# Antibody Fv variants against a Campylobacter hepaticus thioredoxin family protein

Target (residues carry no prefix): MVKVLGLGCISCKTLYVKLQKLIEELNLDVKLIYITDLKLIASYNITTMPILIINEKVICYGRIPNDEKLKEFVLNNIKK

Starting Fv (heavy chain H: and light chain L:, each numbered sequentially): VH: EVQLVQSGAEVKKPGESLRISCKGSGYGFTSRYVTWVRQMPGKGLEWMGRINPYYGKTNYSPSFQGHVTISADKSISTAYLQWSSLKASDTAMYYCARYYYGGDELWAYWGQGTLVTVSS VL: DIQMTQSPSSLSASVGDRVTITCRASQSIIFNLNWYQQKPGKAPKLLIYASSLLVSGVPSRFSGSGSGTDFTLTISSLQPEDFATYYCQQSYSLKLITFGQGTKVEIK

Computed backbone of the complex, before any changes:
């Protein structure tokens, strides 16, 4: 499960679109969801969005990784 | 520079078969989905389906499932749209399109279109 | 599947006018909406993706807004080269993409 937490900022939308395309192009069997619930977002005690979560782990926040780093994050964290 | 070059216009009769092509250039063609869009004369855009040329994975709009075949030959960076038996209602412009996300921007590349005329 | 409904089907406006086109999805698509411009005899051109993100090279007079089910394309000051048909397209379900029926913008 890949989650993007954000309130609709440019960076939040950009990260979501990049992940959507990456998942499709790599033929990955994972779900991507976008979370706007303010209480849930606040529970991470992270004040800078977007927040990228893969399999319940916070992977990065506050900025969008470059394309190669994002690919690494997804491939390394969707399984073992 | 990424380009999609489609095969030339076709004039056919009902019942004939046809395959049209969409040849891509540039990096990563085979790993990205190629999409086919129909536009009937004077009408809007209709998504027909897509293929990932590397994995061979396809998705079809229910309106076109069973009516057309989408295929690809990754060795020559080409996607195909094929009819086994054309109908007059297949008269339309057909576009291929490809999207690429890079440099924090979405890039959309469209072929020039292939006009297919099926006259009874 | 997700149906997209555009309004109006056509409009006439003068150079300099503010033009607004709306698009409604049959279910929430979050912000996954693209806008295209198509001139006669040409392939569609992507203007906006993710409801509001402007494609590089597209004039800043084009803007998009909305989330959920209701979306708007705005041309702040219509120019002669904006005479075209505009389509919305949901990108929420990449396995089954759907377009709106189009809005023809004619310059008076």
């Amino acid at each position: 499960m890949v989650k993007v937490l954000g309130l609709g900022c440019i960076s939040c939308k950009t990260l979501y679109v990049k992940l959507q395309k990456l998942i499709e192009e790599l033929n990955l069997d994972v779900k991507l969801i976008y979370i706007t619930d303010l209480k849930l977002i606040a529970s991470y005690n992270i004040t800078t969005m977007p927040i990228l979560i893969i399999n319940e782990k916070v992977i990065c926040y506050g900025r969008i990784p470059n394309d190669e780093k994002l690919k690494e994050f997804v491939l390394n964290n969707i399984k073992k | 520079e990424v380009q999609l070059v489609q095969s030339g216009a076709e004039v056919k009769k009902p019942g004939e078969s046809l395959r049209i092509s969409c040849k891509g250039s540039g990096y990563g063609f085979t790993s990205r989905y190629v999409t086919w869009v129909r536009q009937m004369p004077g009408k809007g855009l209709e998504w027909m389906g897509r293929i990932n040329p590397y994995y061979g994975k396809t998705n079809y709009s229910p309106s076109f499932q069973g009516h057309v075949t989408i295929s690809a030959d990754k060795s020559i960076s080409t996607a195909y749209l094929q009819w086994s038996s054309l109908k007059a209602s297949d008269t339309a412009m057909y576009y291929c399109a490809r999207y690429y996300y890079g440099g924090d921007e979405l890039w959309a590349y469209w072929g020039q279109g292939t006009l297919v005329t099926v006259s009874s | 599947d997700i149906q997209m409904t555009q309004s109006p089907s056509s409009l006439s406006a003068s150079v300099g006018d503010r033009v607004t086109i709306t698009c409604r999805a049959s279910q929430s698509i979050i912000f996954n909406l693209n806008w295209y411009q198509q001139k006669p005899g040409k392939a569609p051109k992507l203007l906006i993706y993710a409801s509001s993100l402007l494609v590089s090279g597209v004039p800043s007079r084009f803007s998009g807004s909305g989330s959920g089910t209701d979306f708007t394309l705005t041309i702040s000051s219509l120019q002669p080269e904006d005479f075209a048909t505009y389509y919305c397209q949901q990108s929420y379900s990449l396995k089954l993409i759907t377009f709106g029926q189009g809005t023809k913008v004619e310059i008076k």

Every structure and outcome here is a model's prediction, not a laboratory measurement.

## 1. H:Asp104Tyr and L:Leu94Asn

If H:Asp104Tyr and L:Leu94Asn are applied to the starting Fv, predicted binding goes down. In CDR-H3, H:Asp104 forms a salt bridge with Lys18, while tyrosine only grazes Lys18 and Ile64. In CDR-L3, asparagine hydrogen-bonds to Glu24 but lacks leucine's packing against Gln20. These losses probably outweigh the new hydrogen bonds and the removal of a negative charge near Asp67. The starting Fv remains the reference.

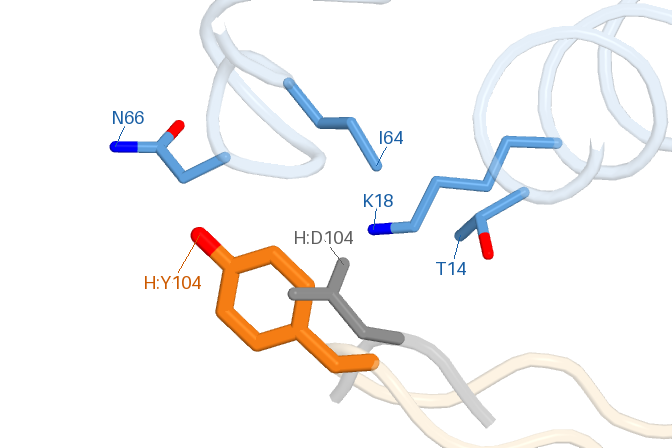
H:Asp104Tyr near Thr14, Lys18, Ile64 and Asn66, with the old side chain gray, the new one orange and target residues blue. The close-ups each come from a single predicted structure, whose polar contacts are dashed; some don't hold up in repeat predictions, and the text doesn't count them.

## 2. H:Tyr55Pro and L:Leu53Arg

With H:Tyr55Pro and L:Leu53Arg, the Fv is predicted to bind much worse, and the model cannot place it reliably. In the reference, H:Tyr55 of CDR-H2 rests on Leu26 and Asn27, and L:Leu53 of CDR-L2 on Ile10. Proline may distort its loop, while arginine may suit the hydrophobic Ile10 poorly. Neither is kept.

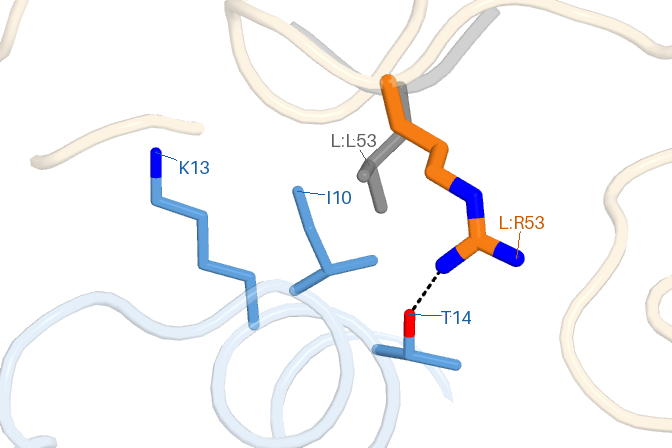
L:Leu53Arg with Ile10, Lys13 and Thr14.

## 3. H:Arg32His and L:Tyr49Asn

The flag on H:Arg32His with L:Tyr49Asn is a large predicted affinity loss. In the reference, H:Arg32 of CDR-H1 forms a salt bridge with Glu25, and the framework residue L:Tyr49 lies against Val17. Histidine is mostly uncharged, and asparagine offers little hydrophobic surface. No dependable binding geometry emerges to show which matters, and both are dropped.

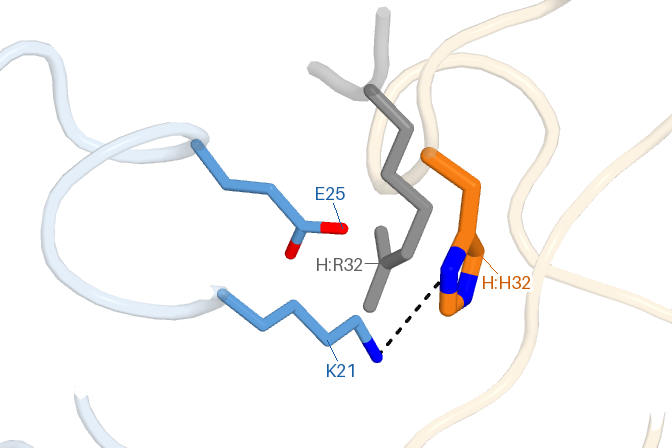
H:Arg32His with Lys21 and Glu25.

## 4. L:Asn32Leu

The bottom line on L:Asn32Leu is improved predicted binding. This CDR-L1 asparagine only brushes Tyr16 and Gln20. Leucine packs against Tyr16, and nearby L:Ile30 now does too. A nonpolar side chain probably complements the aromatic ring better than an amide, which is costly to strip of water. This variant becomes the reference.

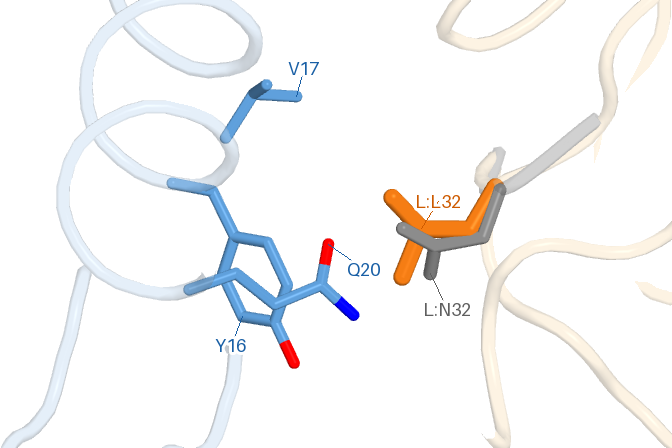
L:Asn32Leu with Tyr16, Val17 and Gln20.

## 5. H:Tyr55Ile and L:Leu94Val

If H:Tyr55Ile and L:Leu94Val are introduced, binding is expected to fall. Isoleucine still touches Asn27 but loses tyrosine's packing on Leu26 and its hydrogen bond to that residue's backbone. Valine keeps leucine's contacts with Gln20 and Glu24. Shorter reach at H:55 is the more visible explanation, though the mutations are not separated. The reference stands.

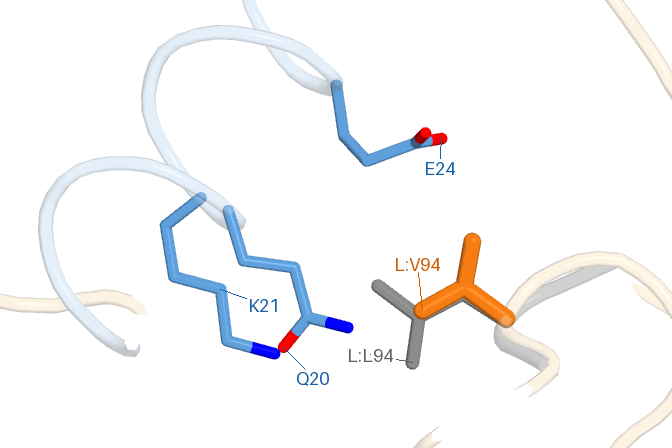
L:Leu94Val with Gln20, Lys21 and Glu24.

## 6. L:Ala50Val and L:Tyr92Phe

As for L:Ala50Val with L:Tyr92Phe, the Fv ends up binding worse in the model. Valine preserves alanine's packing and backbone hydrogen bond with Lys13, and L:92 in CDR-L3 goes from a faint contact with Gln20 to a backbone hydrogen bond. However, L:Ser51 loses its hydrogen bond to Lys13, perhaps because the branched valine crowds the site. Neither mutation is retained.

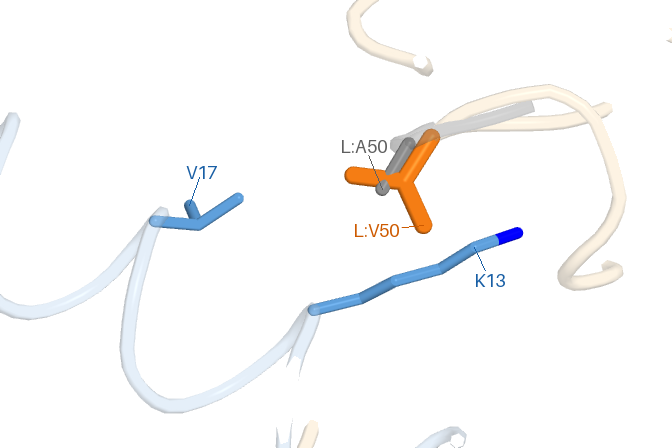
L:Ala50Val with Lys13 and Val17.

## 7. H:Arg32Thr and H:Glu105Gln

The flag on H:Arg32Thr with H:Glu105Gln is a predicted affinity gain. Threonine still packs against Glu25 but gives up the salt bridge, which therefore looks dispensable. H:105 in CDR-H3 has no lasting target contact as either residue, although its neighbor H:Leu106 now meets Lys21. The contacts do not clearly explain the gain or assign it to either mutation. Both enter the reference.

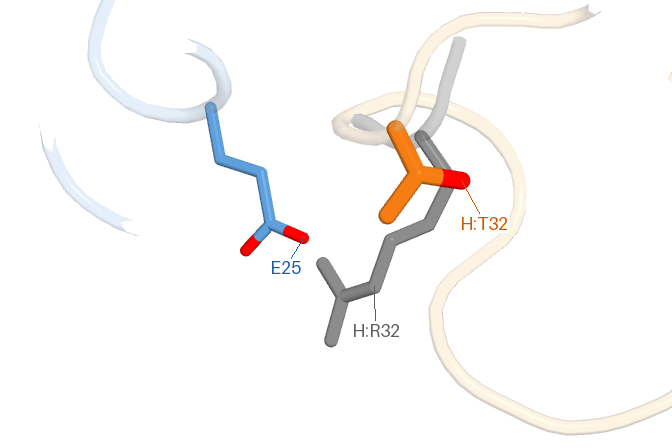
H:Arg32Thr with Glu25.

## 8. H:Tyr54Arg

The bottom line on H:Tyr54Arg is essentially unchanged predicted binding. This CDR-H2 tyrosine has no consistent contact with the target, and arginine only skims Leu26. A hydrogen bond from H:Lys57 to Asn27 appears without evident benefit. The position seems peripheral, and the reference keeps its tyrosine.

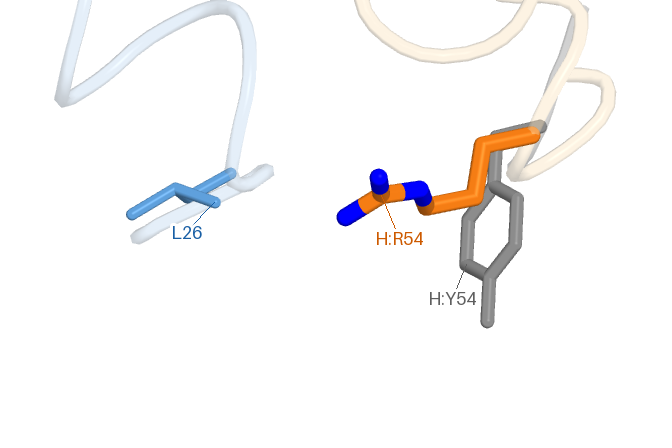
H:Tyr54Arg with Leu26.

## 9. L:Phe31Asn

If L:Phe31Asn is applied, predicted binding drops sharply and the placement of the Fv becomes uncertain. In the reference, this CDR-L1 ring packs against Tyr16, Tyr34 and Lys13. Those aromatic rings and the lysine's hydrocarbon stem suit a nonpolar partner, so a small polar amide probably removes an anchor. Phenylalanine stays.

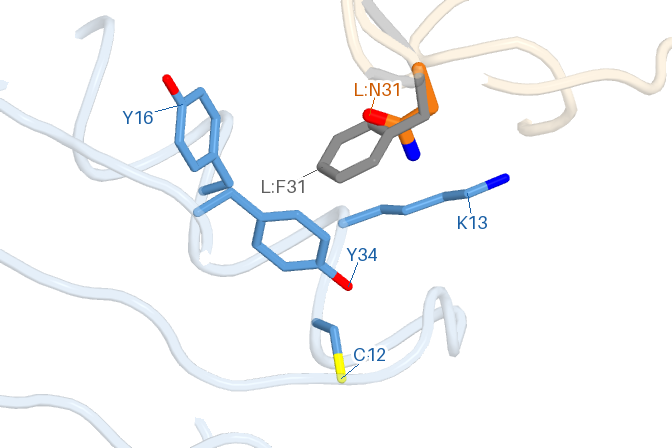
L:Phe31Asn laid onto the reference pose, with Cys12, Lys13, Tyr16 and Tyr34.

## 10. H:Tyr101Ile and L:Ser91Asn

With H:Tyr101Ile and L:Ser91Asn, the Fv is expected to bind worse. Isoleucine meets Val17, Lys18 and Lys21 as the CDR-H3 tyrosine does, and L:91 in CDR-L3 keeps its backbone hydrogen bond to Gln20. H:Leu106 leaves Lys21, while H:Gly103 gains a backbone hydrogen bond to Lys18. These shifts explain little, though a flat ring may fit this helix face better than a branched chain. The reference is unchanged.

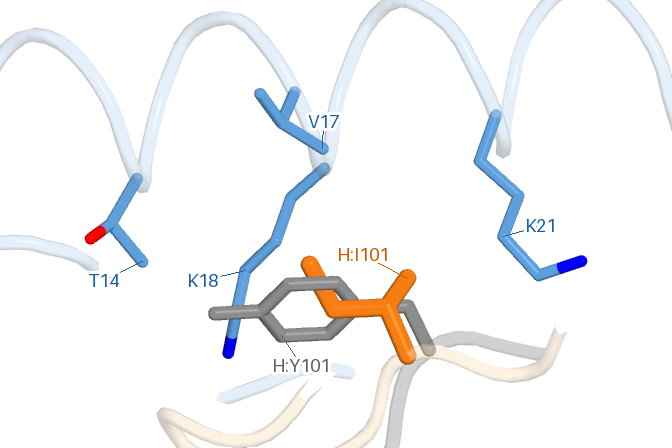
H:Tyr101Ile with Thr14, Val17, Lys18 and Lys21.

## 11. H:Tyr33Lys and L:Phe31Tyr

The flag on H:Tyr33Lys with L:Phe31Tyr is a steep predicted affinity loss, with no trustworthy model of the complex. Lysine could in principle pair with Glu24, but it removes the CDR-H1 ring that rests against that residue. Tyrosine adds a hydroxyl to the ring that sits among Lys13, Tyr16 and Tyr34. Either could be responsible, and both are discarded.

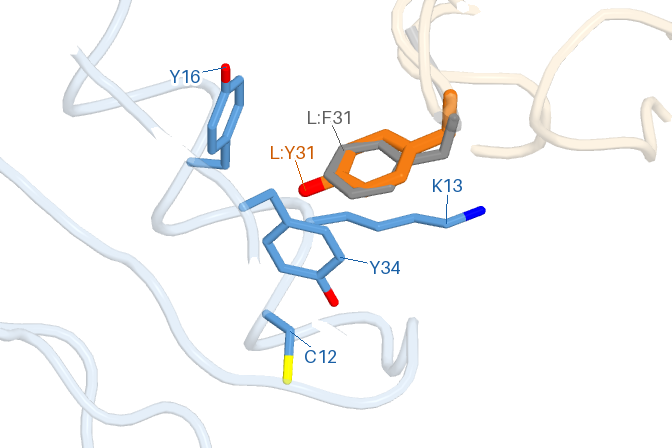
L:Phe31Tyr with Cys12, Lys13, Tyr16 and Tyr34.

## 12. H:Tyr101Ala and H:Leu106Ala

The bottom line on H:Tyr101Ala with H:Leu106Ala is much poorer predicted binding. Neither alanine holds contact with the target, so their predecessors' packing on Val17, Lys18 and Lys21 disappears. The Fv shifts: H:Tyr33 and H:Tyr55 lose their packing, while H:Lys57 finds Glu24 and Asn27. Side-chain bulk in CDR-H3 appears to set the orientation, and the new polar contacts do not compensate. The reference stands.

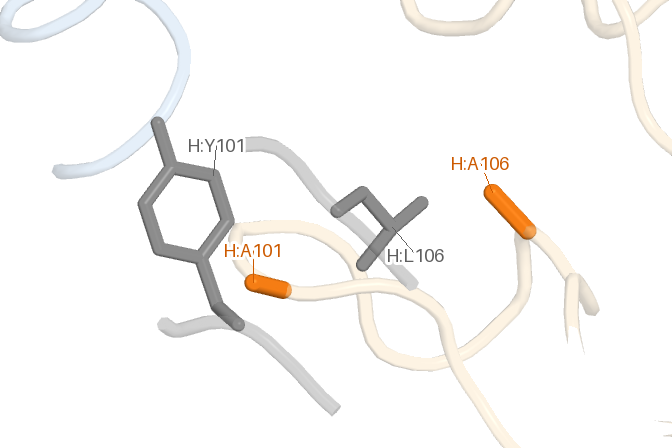
H:Tyr101Ala and H:Leu106Ala, with the reference laid onto the new pose and no target residue close enough to draw.

## 13. L:Phe31Tyr

If L:Phe31Tyr is applied alone, predicted binding falls steeply and the model again finds no reliable placement. This mutation is thus sufficient for a loss like that of variant 11. The added hydroxyl may clash or be buried without a partner among Lys13, Tyr16 and Tyr34. Together with variant 9, this suggests that the site needs a wholly nonpolar side chain, and phenylalanine stays.

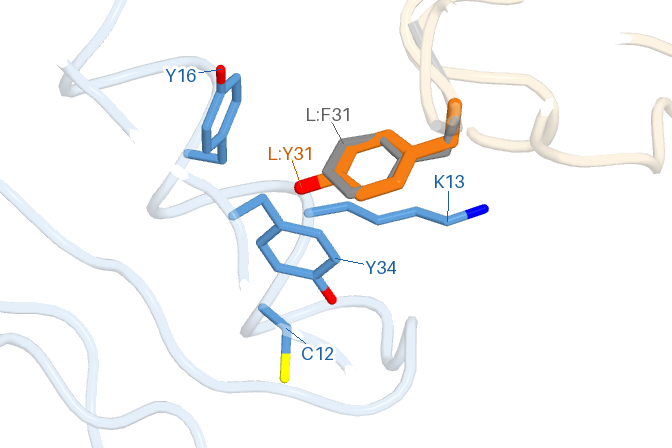
L:Phe31Tyr with Cys12, Lys13, Tyr16 and Tyr34.

## 14. H:Leu106Phe and L:Leu53Phe

As for H:Leu106Phe with L:Leu53Phe, the Fv ends up binding far worse in the model. H:106 loses its contact with Lys21. The ring at L:53 keeps Ile10 and also reaches Lys13, but L:Ala50 loses both its packing and its backbone hydrogen bond to that lysine. The extra bulk may push Lys13 away from the loop, although either mutation could contribute. Both leucines remain.

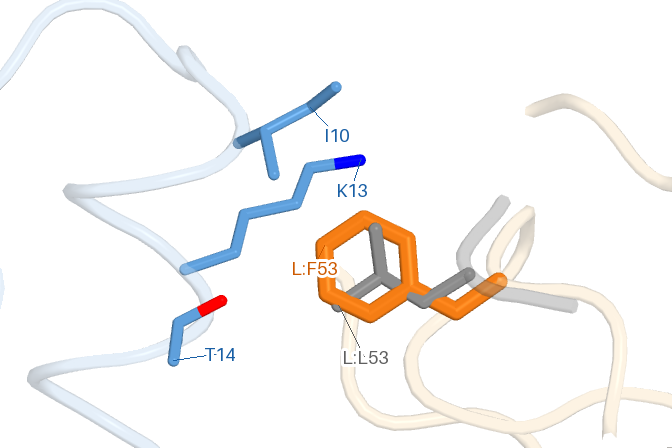
L:Leu53Phe with Ile10, Lys13 and Thr14.

## 15. H:Tyr33Leu and L:Phe31Asp

The flag on H:Tyr33Leu with L:Phe31Asp is a large predicted affinity loss, and the binding geometry is unresolved. Leucine replaces the ring against Glu24. Aspartate might seem a partner for Lys13, but it puts a charge where Tyr16 and Tyr34 otherwise meet a nonpolar ring. Given the earlier L:31 variants, aspartate could account for the result alone, leaving the effect of H:Tyr33Leu unknown. Neither is kept.

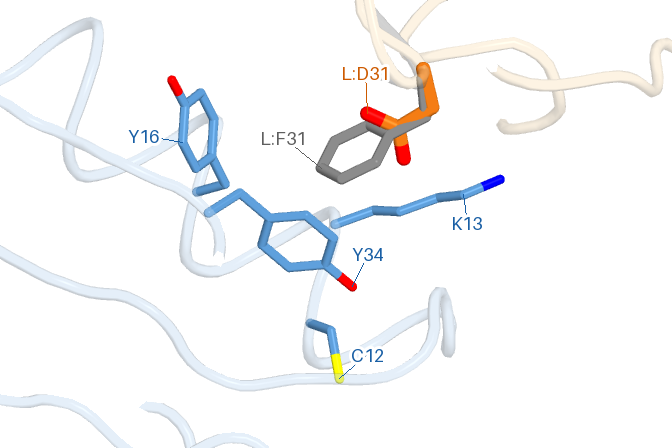
L:Phe31Asp laid onto the reference pose, with Cys12, Lys13, Tyr16 and Tyr34.

## 16. H:Tyr100Ile and H:Tyr101Phe

The bottom line on H:Tyr100Ile with H:Tyr101Phe is improved predicted binding. Phenylalanine keeps the packing on Val17, Lys18 and Lys21, so the hydroxyl seems unnecessary. Isoleucine lightly touches Lys21, where H:Tyr100 has no steady contact, and H:Leu106 lets go of it. H:Tyr33 gains packing on Glu25, H:Asn52 hydrogen-bonds to the Glu25 backbone, and H:Lys57 bonds to Asn27. The heavy chain may simply seat better, though neither mutation can be credited alone. This variant becomes the reference.

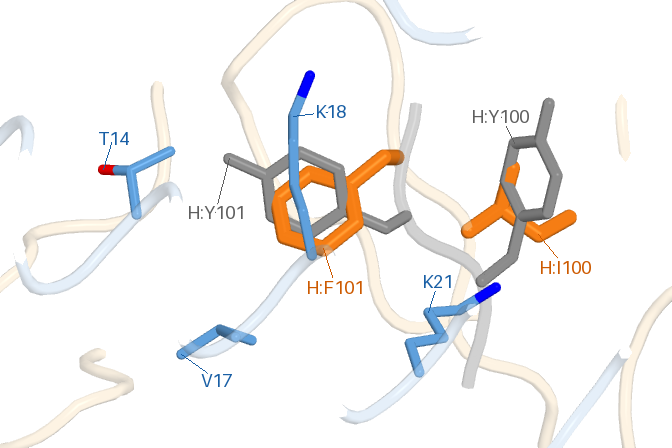
H:Tyr101Phe and H:Tyr100Ile with Thr14, Val17, Lys18 and Lys21.

## 17. H:Ser31Asn and H:Tyr55Trp

If H:Ser31Asn and H:Tyr55Trp are applied, predicted binding stays about flat. H:31 in CDR-H1 only grazes Glu25 either way. Tryptophan keeps the packing on Leu26 and Asn27 and adds a hydrogen bond to the Glu25 backbone, but H:Asn52 and H:Tyr33 lose their contacts with Glu25. The exchange appears even, and the reference is retained.

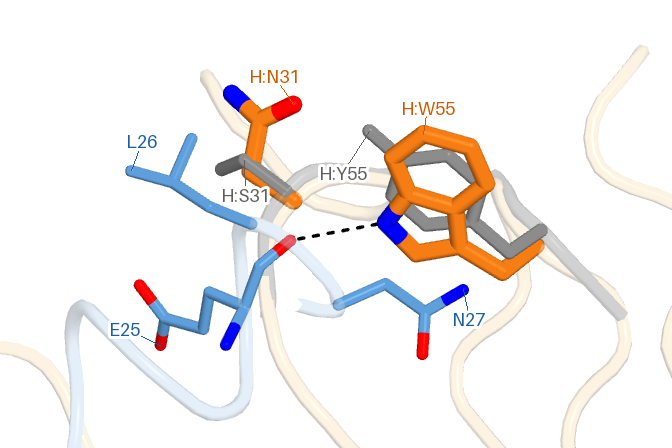
H:Tyr55Trp and H:Ser31Asn with Glu25, Leu26 and Asn27.

## Final design

Variant 16 is the best overall, carrying L:Asn32Leu, H:Arg32Thr, H:Glu105Gln, H:Tyr100Ile and H:Tyr101Phe. It is predicted to bind far better than the starting Fv, and its interface is modelled with confidence.

Final sequence: VH: EVQLVQSGAEVKKPGESLRISCKGSGYGFTSTYVTWVRQMPGKGLEWMGRINPYYGKTNYSPSFQGHVTISADKSISTAYLQWSSLKASDTAMYYCARYIFGGDQLWAYWGQGTLVTVSS VL: DIQMTQSPSSLSASVGDRVTITCRASQSIIFLLNWYQQKPGKAPKLLIYASSLLVSGVPSRFSGSGSGTDFTLTISSLQPEDFATYYCQQSYSLKLITFGQGTKVEIK

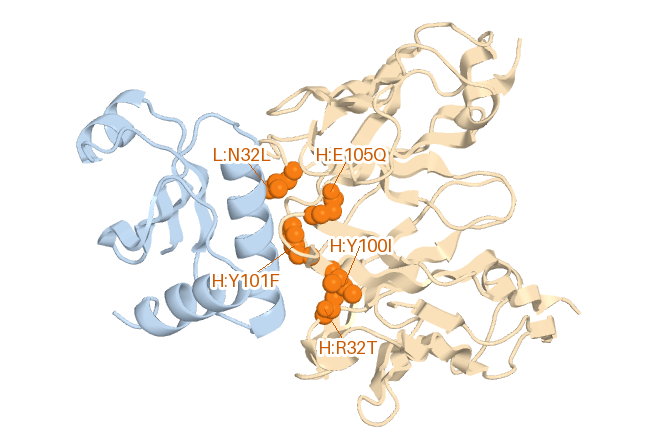
The final complex, with the target pale blue, the Fv pale orange and side chains that differ from the start as orange spheres.

## What the predictions favor

Around Tyr16 and Tyr34, the predictions favor nonpolar side chains: phenylalanine at L:31, leucine at L:32 and the unchanged L:Ile30. These include the clearest lessons, since single mutations isolate the effects at L:31 and L:32. Polar groups at L:31, even a tyrosine hydroxyl, are best avoided.

The remaining preferences rest largely on paired mutations and are less certain. Val17, Lys18 and Lys21 favor an aromatic ring at H:101, with H:Asp104 supplying a counter-charge to Lys18. Lys13 is held by hydrogen bonds from L:Ala50, L:Ser51 and L:Ser52, with L:Leu53 covering Ile10. Variants with more bulk at L:50 or L:53 fare worse.

Farther along the helix, the favored design keeps L:Leu94 against Gln20 and Glu24, and H:Tyr33 and H:Arg50 at Glu24. Leu26 and Asn27 favor a large aromatic residue at H:55, while the salt bridge to Glu25 appears optional. Overall, the predictions favor close nonpolar packing along this helix and do not reward giving it up for a new charge or hydrogen bond.